Student: The target is a DUF1871 domain-containing protein from Bacteroidota, possibly just one domain of it: MNSIIEKINCILALWNPIGVPQEIAMDEYKDYGSELFKYIDNPDLLMNCLEDILINKLELEYDLTNEIHLQDLKDVRDNIIQVCKPK

The starting minibinder is: SEKELEKAQKKLAQYLQEKIKEEAQKLFEVIRSIELMKEVAKLKREALKQIKRNRNDPEKAIQLFENYIEILKELKEIVEKENALQ

Modelled complex:
């Protein structure tokens, strides 16, 4: 019943890079999970999609040369891959 | 150099966005209404966008930042006064 896309959206809401209250976080990030799902089998394309969302759609000032920012994004990528695995 | 200037401008924009996030968080902590939370989230999103869109003009980016911080602080005072009347 609950889709993998909804699980991806929950990961984005928990990550919460804009920093909205959790009471509204699912609504804030609900539109991105389906696009991310298209790339779950290709971690590099998934990473590119996450970067596009963060930088171009959310328009946050993100710096790929900042190791903390980069690791944070890699952690989100890995969480998305993990919830999409059959188990 | 042009590369070093661009790097410094991005660092400034990151800093200003982080400070907007911190101030907005203080406001979110006092809001009781889901509807107002959504409106403040829109304001925060717009502030972050305007800072990034103006990162190549640091003087303007700083002016925008100061204006948004003032708005957030004024809203917090209003919400705090309303909460105290309940």
């Amino acid at each position: 019943m609950n889709s993998i896309i909804e699980k991806i959206n929950c990961i984005l809401a928990l990550w919460n890079p804009i920093g909205v209250p959790q009471e509204i976080a699912m609504d804030e990030y609900k539109d991105y999970g389906s696009e991310l799902f298209k790339y779950i089998d290709n971690p590099d394309l998934l990473m590119n999609c996450l970067e596009d969302i963060l930088i171009n759609k959310l328009e946050l000032e993100y710096d790929l040369t900042n190791e903390i920012h980069l690791q944070d994004l890699k952690d989100v990528r890995d969480n998305i891959i993990q919830v999409c695995k059959p188990k | 150099s042009e590369k070093e200037l661009e790097k410094a401008q991005k660092k400034l924009a990151q800093y200003l966005q982080e400070k907007i996030k911190e101030e907005a968080q203080k406001l979110f902590e006092v809001i009781r209404s889901i509807e107002l939370m959504k409106e403040v989230a829109k304001l925060k999103r717009e502030a972050l966008k305007q800072i990034k869109r103006n990162r190549n003009d640091p003087e303007k980016a700083i002016q925008l930042f100061e204006n948004y911080i003032e708005i957030l602080k004024e809203l917090k005072e209003i919400v705090e006064k309303e909460n105290a009347l309940q």

All structures and binding effects here are computed, and none is measured.

What does R45S/R53S do in the first trial?

Tutor: Predicted binding is reduced. On the binder's second helix, Arg45 and Arg53 form salt bridges with the target's Glu28 and Glu59. Serine is short and uncharged, and the variant has no reliable placement, which suggests that at least one bridge matters.

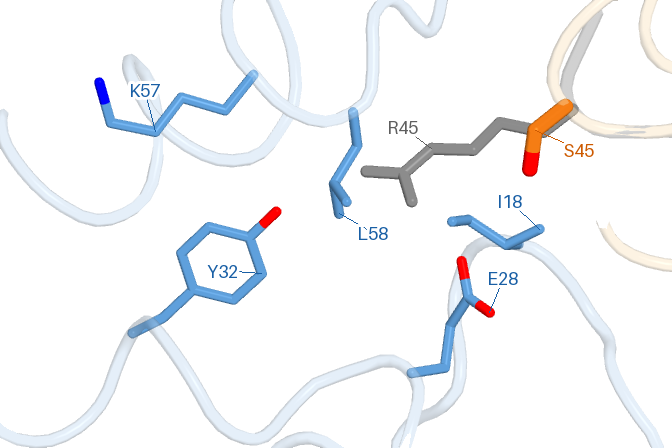
R45S near the target's Ile18 and Glu28, with the old side chain gray, the new one orange and target residues blue. These views use one predicted model apiece and draw its polar contacts as dashes; the text goes by what most predictions agree on, which may be fewer bonds.

Student: What about F28M?

Tutor: It is a much poorer predicted binder. Phe28, on the binder's first helix, rests against the target's Pro21. With methionine the complex becomes uncertain, perhaps because a flexible chain cannot replace a flat ring against proline.

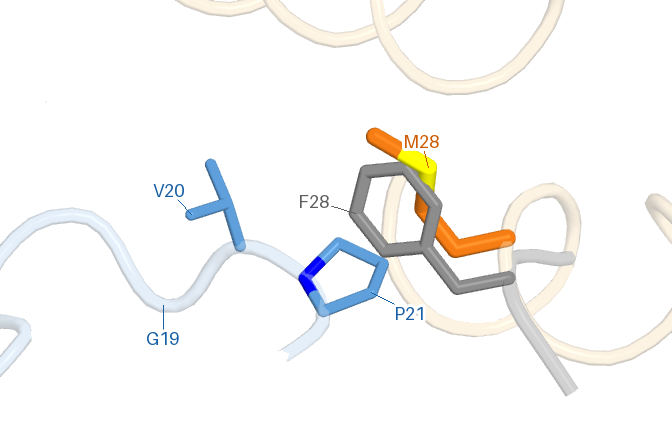
F28M beside the target's Gly19, Val20 and Pro21.

Student: And K52D?

Tutor: Predicted affinity is far lower. The binder's Lys52, on the second helix, hydrogen-bonds to the backbone of the target's Ile55 and Leu60 and lies against Glu59 and Leu60. Aspartate gives no dependable complex, plausibly because it cannot donate those bonds and brings negative charge to an acidic loop.

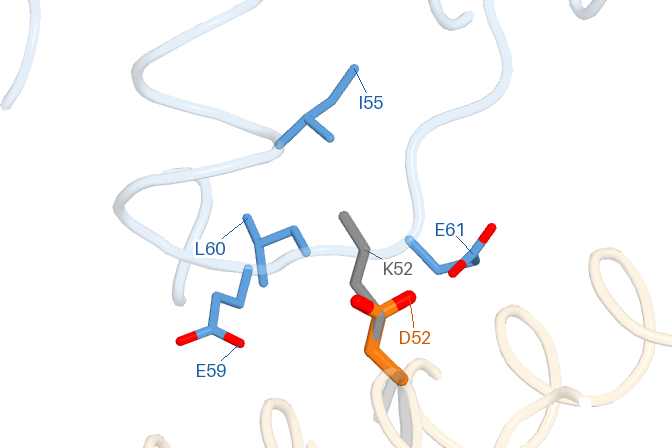
K52D laid onto the earlier pose, with the target's Ile55, Glu59, Leu60 and Glu61.

Student: How does Q14N/F28P fare?

Tutor: It ranks worse, with no clear binding mode. The binder's Gln14 touches the target's Glu61, which the shorter asparagine may not reach, while proline removes the Phe28 ring and could distort the first helix. The contacts don't explain why the drop is smaller than with F28M.

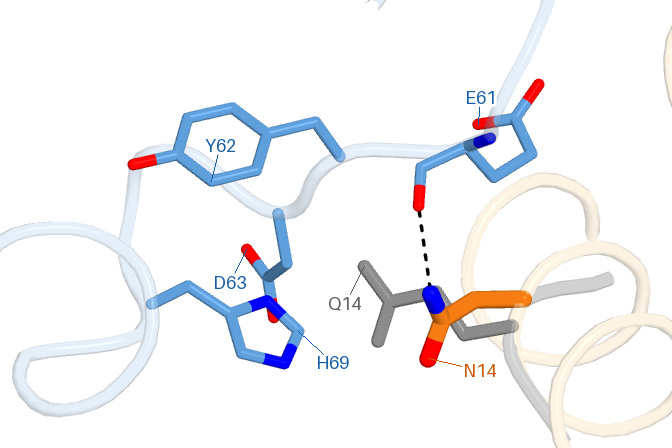
Q14N near the target's Glu61, Asp63 and His69.

Student: What happens with K38Y?

Tutor: Predicted binding is improved. Lys38, on the binder's second helix, touches only the target's Ile24. Tyrosine keeps that contact and also meets Asp27, forming a hydrogen bond with it. A ring with a polar tip seems to suit this greasy residue and its acidic neighbor. The binder's Gln17 also gains a hydrogen bond to the target's Glu59 backbone. This variant becomes the parent sequence.

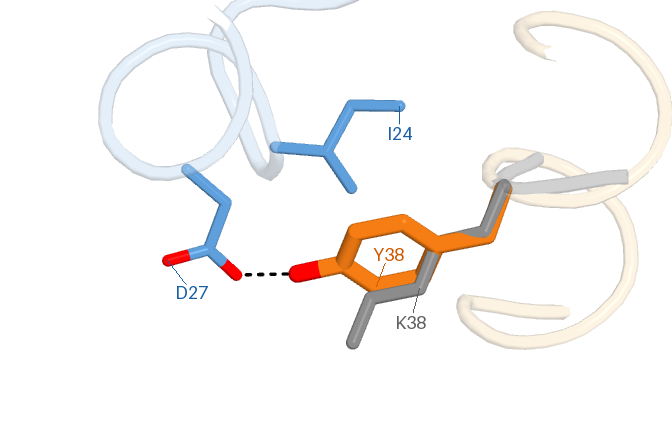
K38Y with the target's Ile24 and Asp27.

Student: What does K44L/N56S do?

Tutor: It is a better predicted binder, and both mutations carry forward. Leucine gives up the hydrogen bonds from the binder's Lys44 to the backbone of the target's Ile18 and Gly19, but stays against Ile18, a natural hydrophobic partner. The binder's Gln14 and Leu48 gain contacts with the target's His69 and Leu60, respectively. Binder loop position 56 has no lasting target contact either way, though the two mutations' effects cannot be separated.

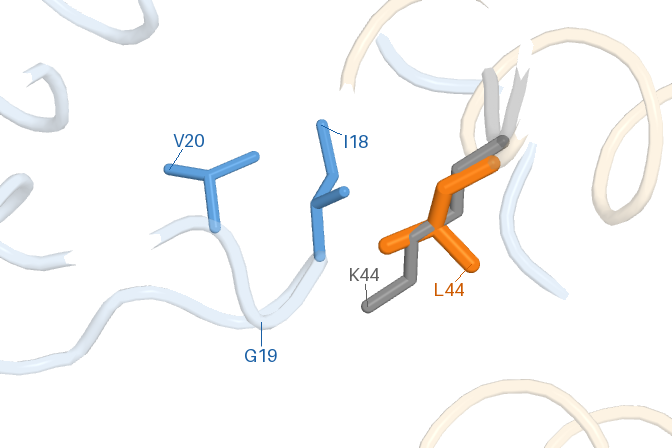
K44L beside the target's Ile18, Gly19 and Val20.

Student: And L44R/L48F?

Tutor: Predicted affinity falls sharply, and the binder has no trustworthy position. Its two second-helix leucines lie against the target's Ile18 and Leu60. Arginine's charge or phenylalanine's bulk may disturb that hydrophobic fit.

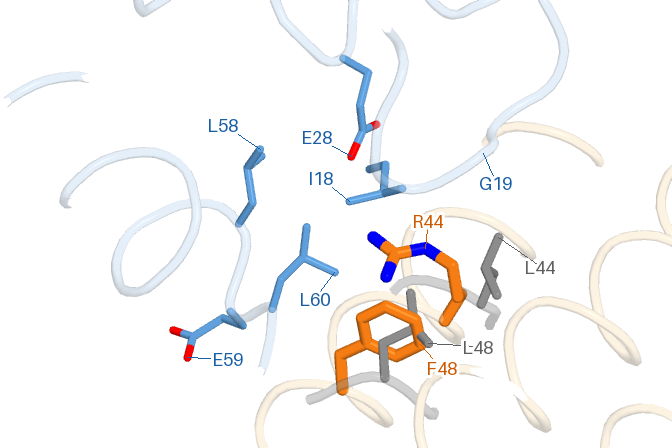
L44R/L48F near the target's Ile18, Gly19, Glu59 and Leu60.

Student: How about Q17Y/K49F?

Tutor: This ranks far worse. Gln17, on the binder's first helix, touches the target's Glu61 and hydrogen-bonds to its backbone, while Lys49, on the second, lies along Glu59. With two aromatic rings the docking is unresolved, and either could be a poor match for this acidic loop.

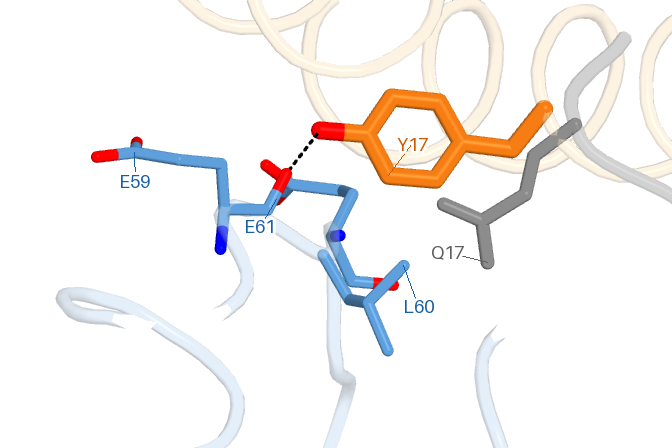
Q17Y beside the target's Glu59, Leu60 and Glu61.

Student: What comes of F28H/R53L?

Tutor: Predicted binding is greatly reduced, with no convincing complex. The binder's Phe28 now covers the target's Val20 and Pro21, where histidine would be smaller and more polar. Leucine also cannot keep Arg53's salt bridge to the target's Glu59, so either mutation could be responsible.

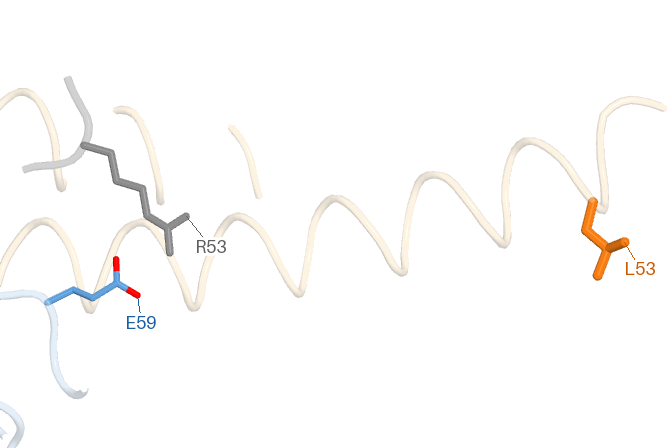
R53L laid onto the earlier pose, with the target's Glu59.

Student: And A13M/L44R?

Tutor: It is a far poorer predicted binder, and its placement is uncertain. Methionine may crowd the target's Glu61, which touches the binder's small Ala13. Arginine again replaces the leucine against the target's Ile18, making it a suspect, though neither trial isolates it.

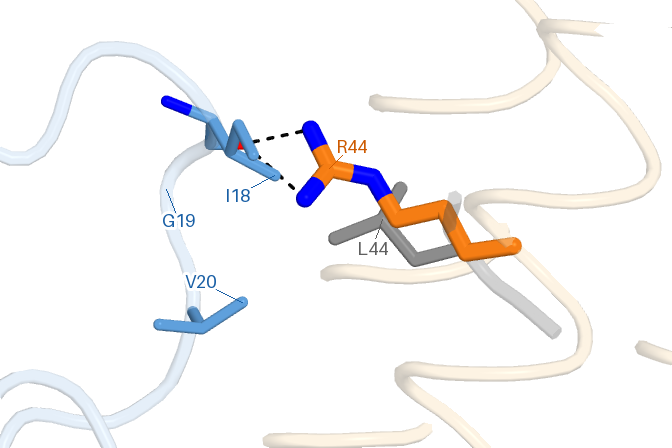
L44R near the target's Ile18, Gly19 and Val20.

Student: What does Q17L/K52N give?

Tutor: Predicted affinity is lower. The binder's Leu17 still touches the target's Glu61 but cannot bond to its backbone. Asn52 also touches Glu61, and trades lysine's bonds to the target's Ile55 and Leu60 for one to the Glu59 backbone. The binder's Ala13 and Arg55 stop packing against Glu61, so the hold on this loop appears looser.

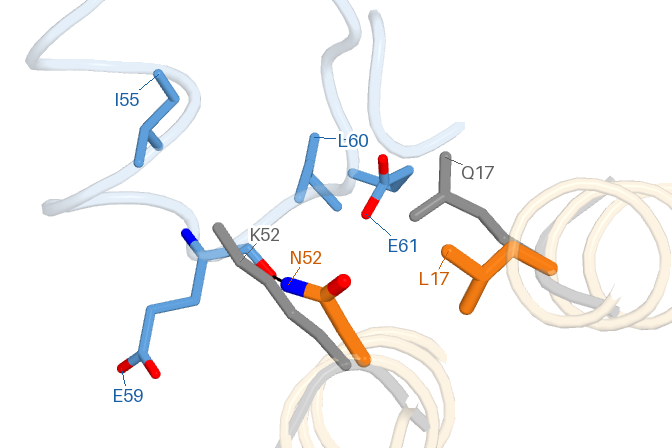
Q17L/K52N with the target's Ile55, Glu59, Leu60 and Glu61.

Student: What about Q17Y alone?

Tutor: It ranks far worse, again without a settled binding mode, so this mutation does harm even without K49F. Tyrosine probably cannot reproduce glutamine's bond to the target's Glu61 backbone and may be too bulky. That hydrogen bond helps only if the side chain fits, unlike the apparently roomier binder position 38.

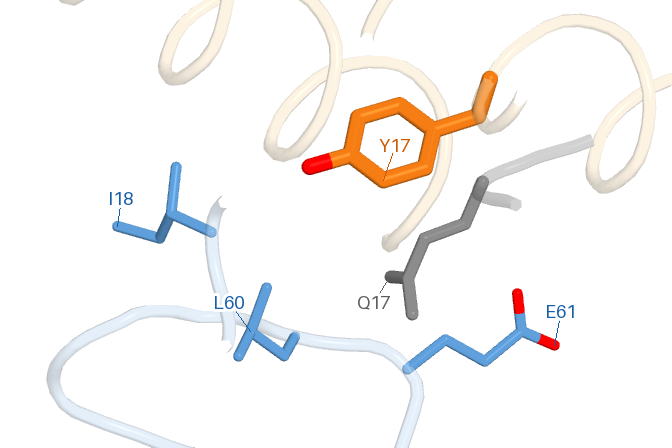
Q17Y near the target's Ile18, Leu60 and Glu61.

Student: How does K21F/A41M do?

Tutor: Predicted binding is much reduced, and no reliable arrangement emerges. Lys21, on the binder's first helix, touches the target's Ile18 and donates a hydrogen bond to the Pro17 backbone, which phenylalanine cannot do. Ala41, on the second helix, sits against the target's Val20, where methionine may lack room.

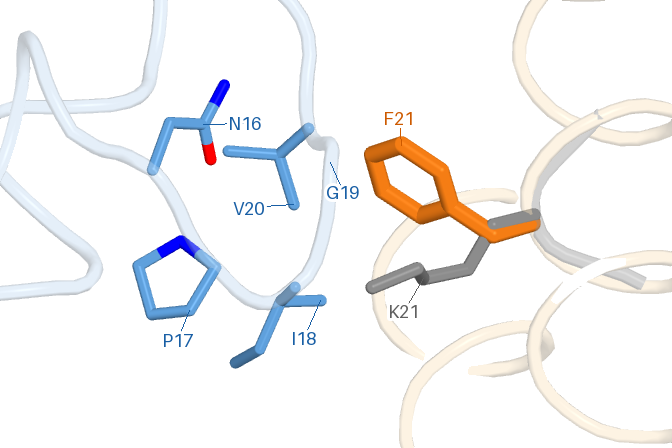
K21F laid onto the earlier pose, with the target's Pro17, Ile18 and Gly19.

Student: And Q14K/F28Y?

Tutor: This is a much poorer predicted binder, with no dependable pose. Lysine brings a positive charge where the binder's Gln14 meets the target's Glu61 and His69. Tyrosine adds a hydroxyl by the target's nonpolar Val20 and Pro21. Even that modest change may be unwelcome, but it is not tested alone.

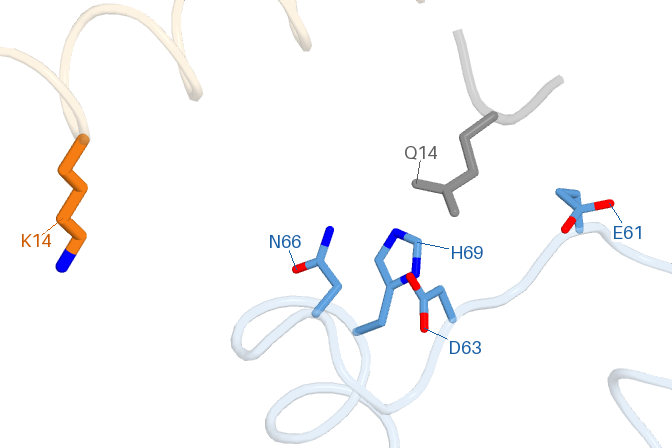
Q14K laid onto the earlier pose, with the target's Glu61, Asp63 and His69.

Student: What happens with K21R/K52E?

Tutor: Predicted affinity is far lower. The binder's Arg21 keeps contact with the target's Ile18 but loses the bond to Pro17. Glu52 still touches the target's Glu59, but loses both backbone bonds and sits near the like-charged Glu61, against which the binder's Arg55 no longer packs. Repulsion would fit the K52D result, though K21R may contribute.

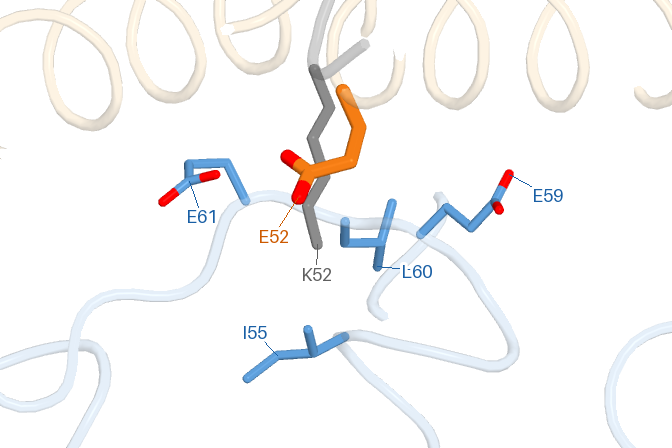
K52E with the target's Ile55, Glu59, Leu60 and Glu61.

Student: How about Q14M/R45P?

Tutor: It ranks far worse, leaving the complex ill-defined. Proline removes the binder's Arg45, which touches the target's Ile18 and pairs with Glu28, and it may kink the second helix. Methionine also takes away the polar tip of the binder's Gln14, beside the target's Glu61 and His69.

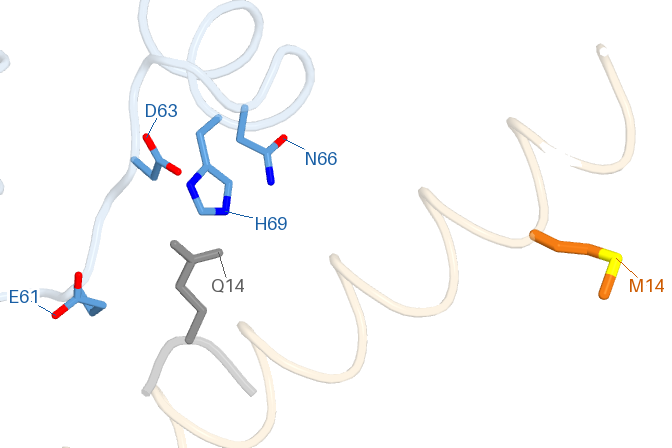
Q14M laid onto the earlier pose, with the target's Glu61, Asp63 and His69.

Student: What does A13L/L48K do?

Tutor: Predicted binding drops steeply. The binder's Leu13 still touches the target's Glu61, and Lys48 stays against Leu60 while adding a hydrogen bond to the Ile18 backbone. However, the binder's Lys21 loses its bond to the target's Pro17 and picks up contact with Gly19, while Arg55 stops packing against Glu61. The new bond apparently cannot offset these shifts.

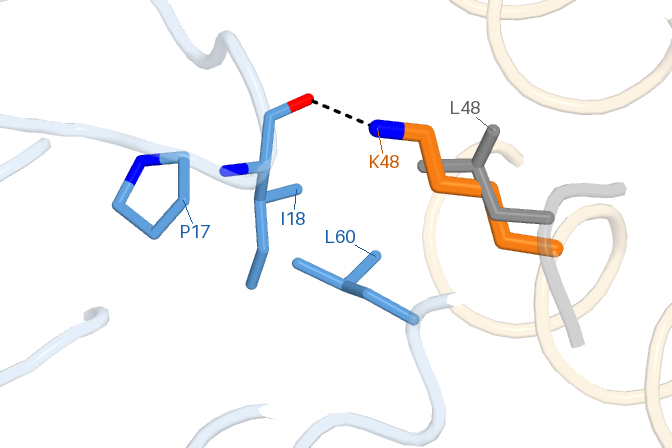
L48K with the target's Pro17, Ile18 and Leu60.

Student: And R45K/I62E?

Tutor: Predicted affinity is higher, and both mutations are kept. Like arginine, the binder's Lys45 touches the target's Ile18 and forms a salt bridge with Glu28. Position 62, on the binder's third helix, makes no persistent target contact before or after, and Leu48 loses its contact with the target's Leu60. The contacts don't explain the gain.

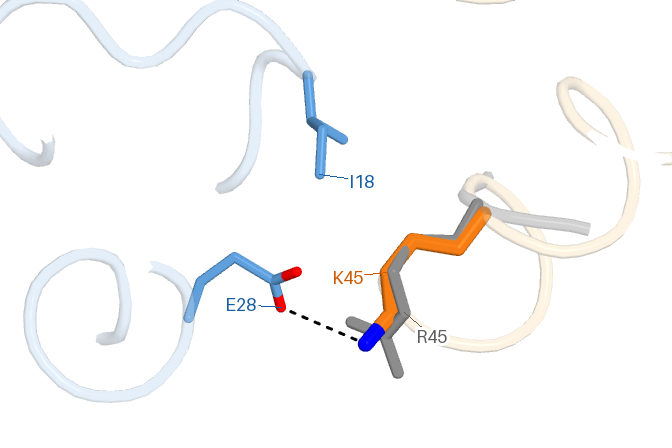
R45K beside the target's Ile18 and Glu28.

Student: Which design is best overall?

Tutor: The one carrying K38Y/K44L/R45K/N56S/I62E. It is a far better predicted binder than the starting design, with a confidently modelled interface: SEKELEKAQKKLAQYLQEKIKEEAQKLFEVIRSIELMYEVAKLLKEALKQIKRNRSDPEKAEQLFENYIEILKELKEIVEKENALQ

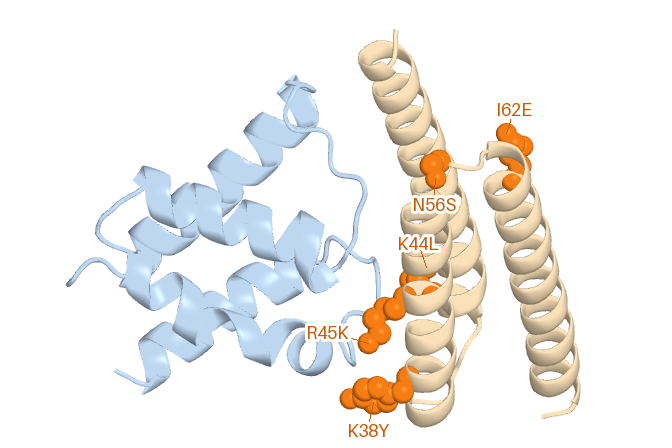
The final complex, with the target pale blue, the binder pale orange and side chains that differ from the start as orange spheres.

Student: What does this target want from a binder?

Tutor: The predictions favor hydrophobic cover over the target's Ile18 to Ile24 stretch, from the binder's Phe28, Met37, Ala41 and Leu44, with Tyr38 reaching from Ile24 to Asp27. They also favor hydrogen-bond donors for exposed target backbone: the binder's Lys21 for Pro17, Gln17 for Glu59 and Glu61, and Lys52 for Ile55 and Leu60. Positive side chains at binder positions 45, 53 and 55 pair with the target's Glu28, Glu59 and Glu61, respectively.

The clearest things to avoid in the binder are negative charge at 52, tyrosine at 17 and methionine in place of Phe28. On the weaker evidence of paired mutations, the predictions also favor keeping Gln14, small residues at 13 and 41, leucines at 44 and 48, and proline out of the contacting helices.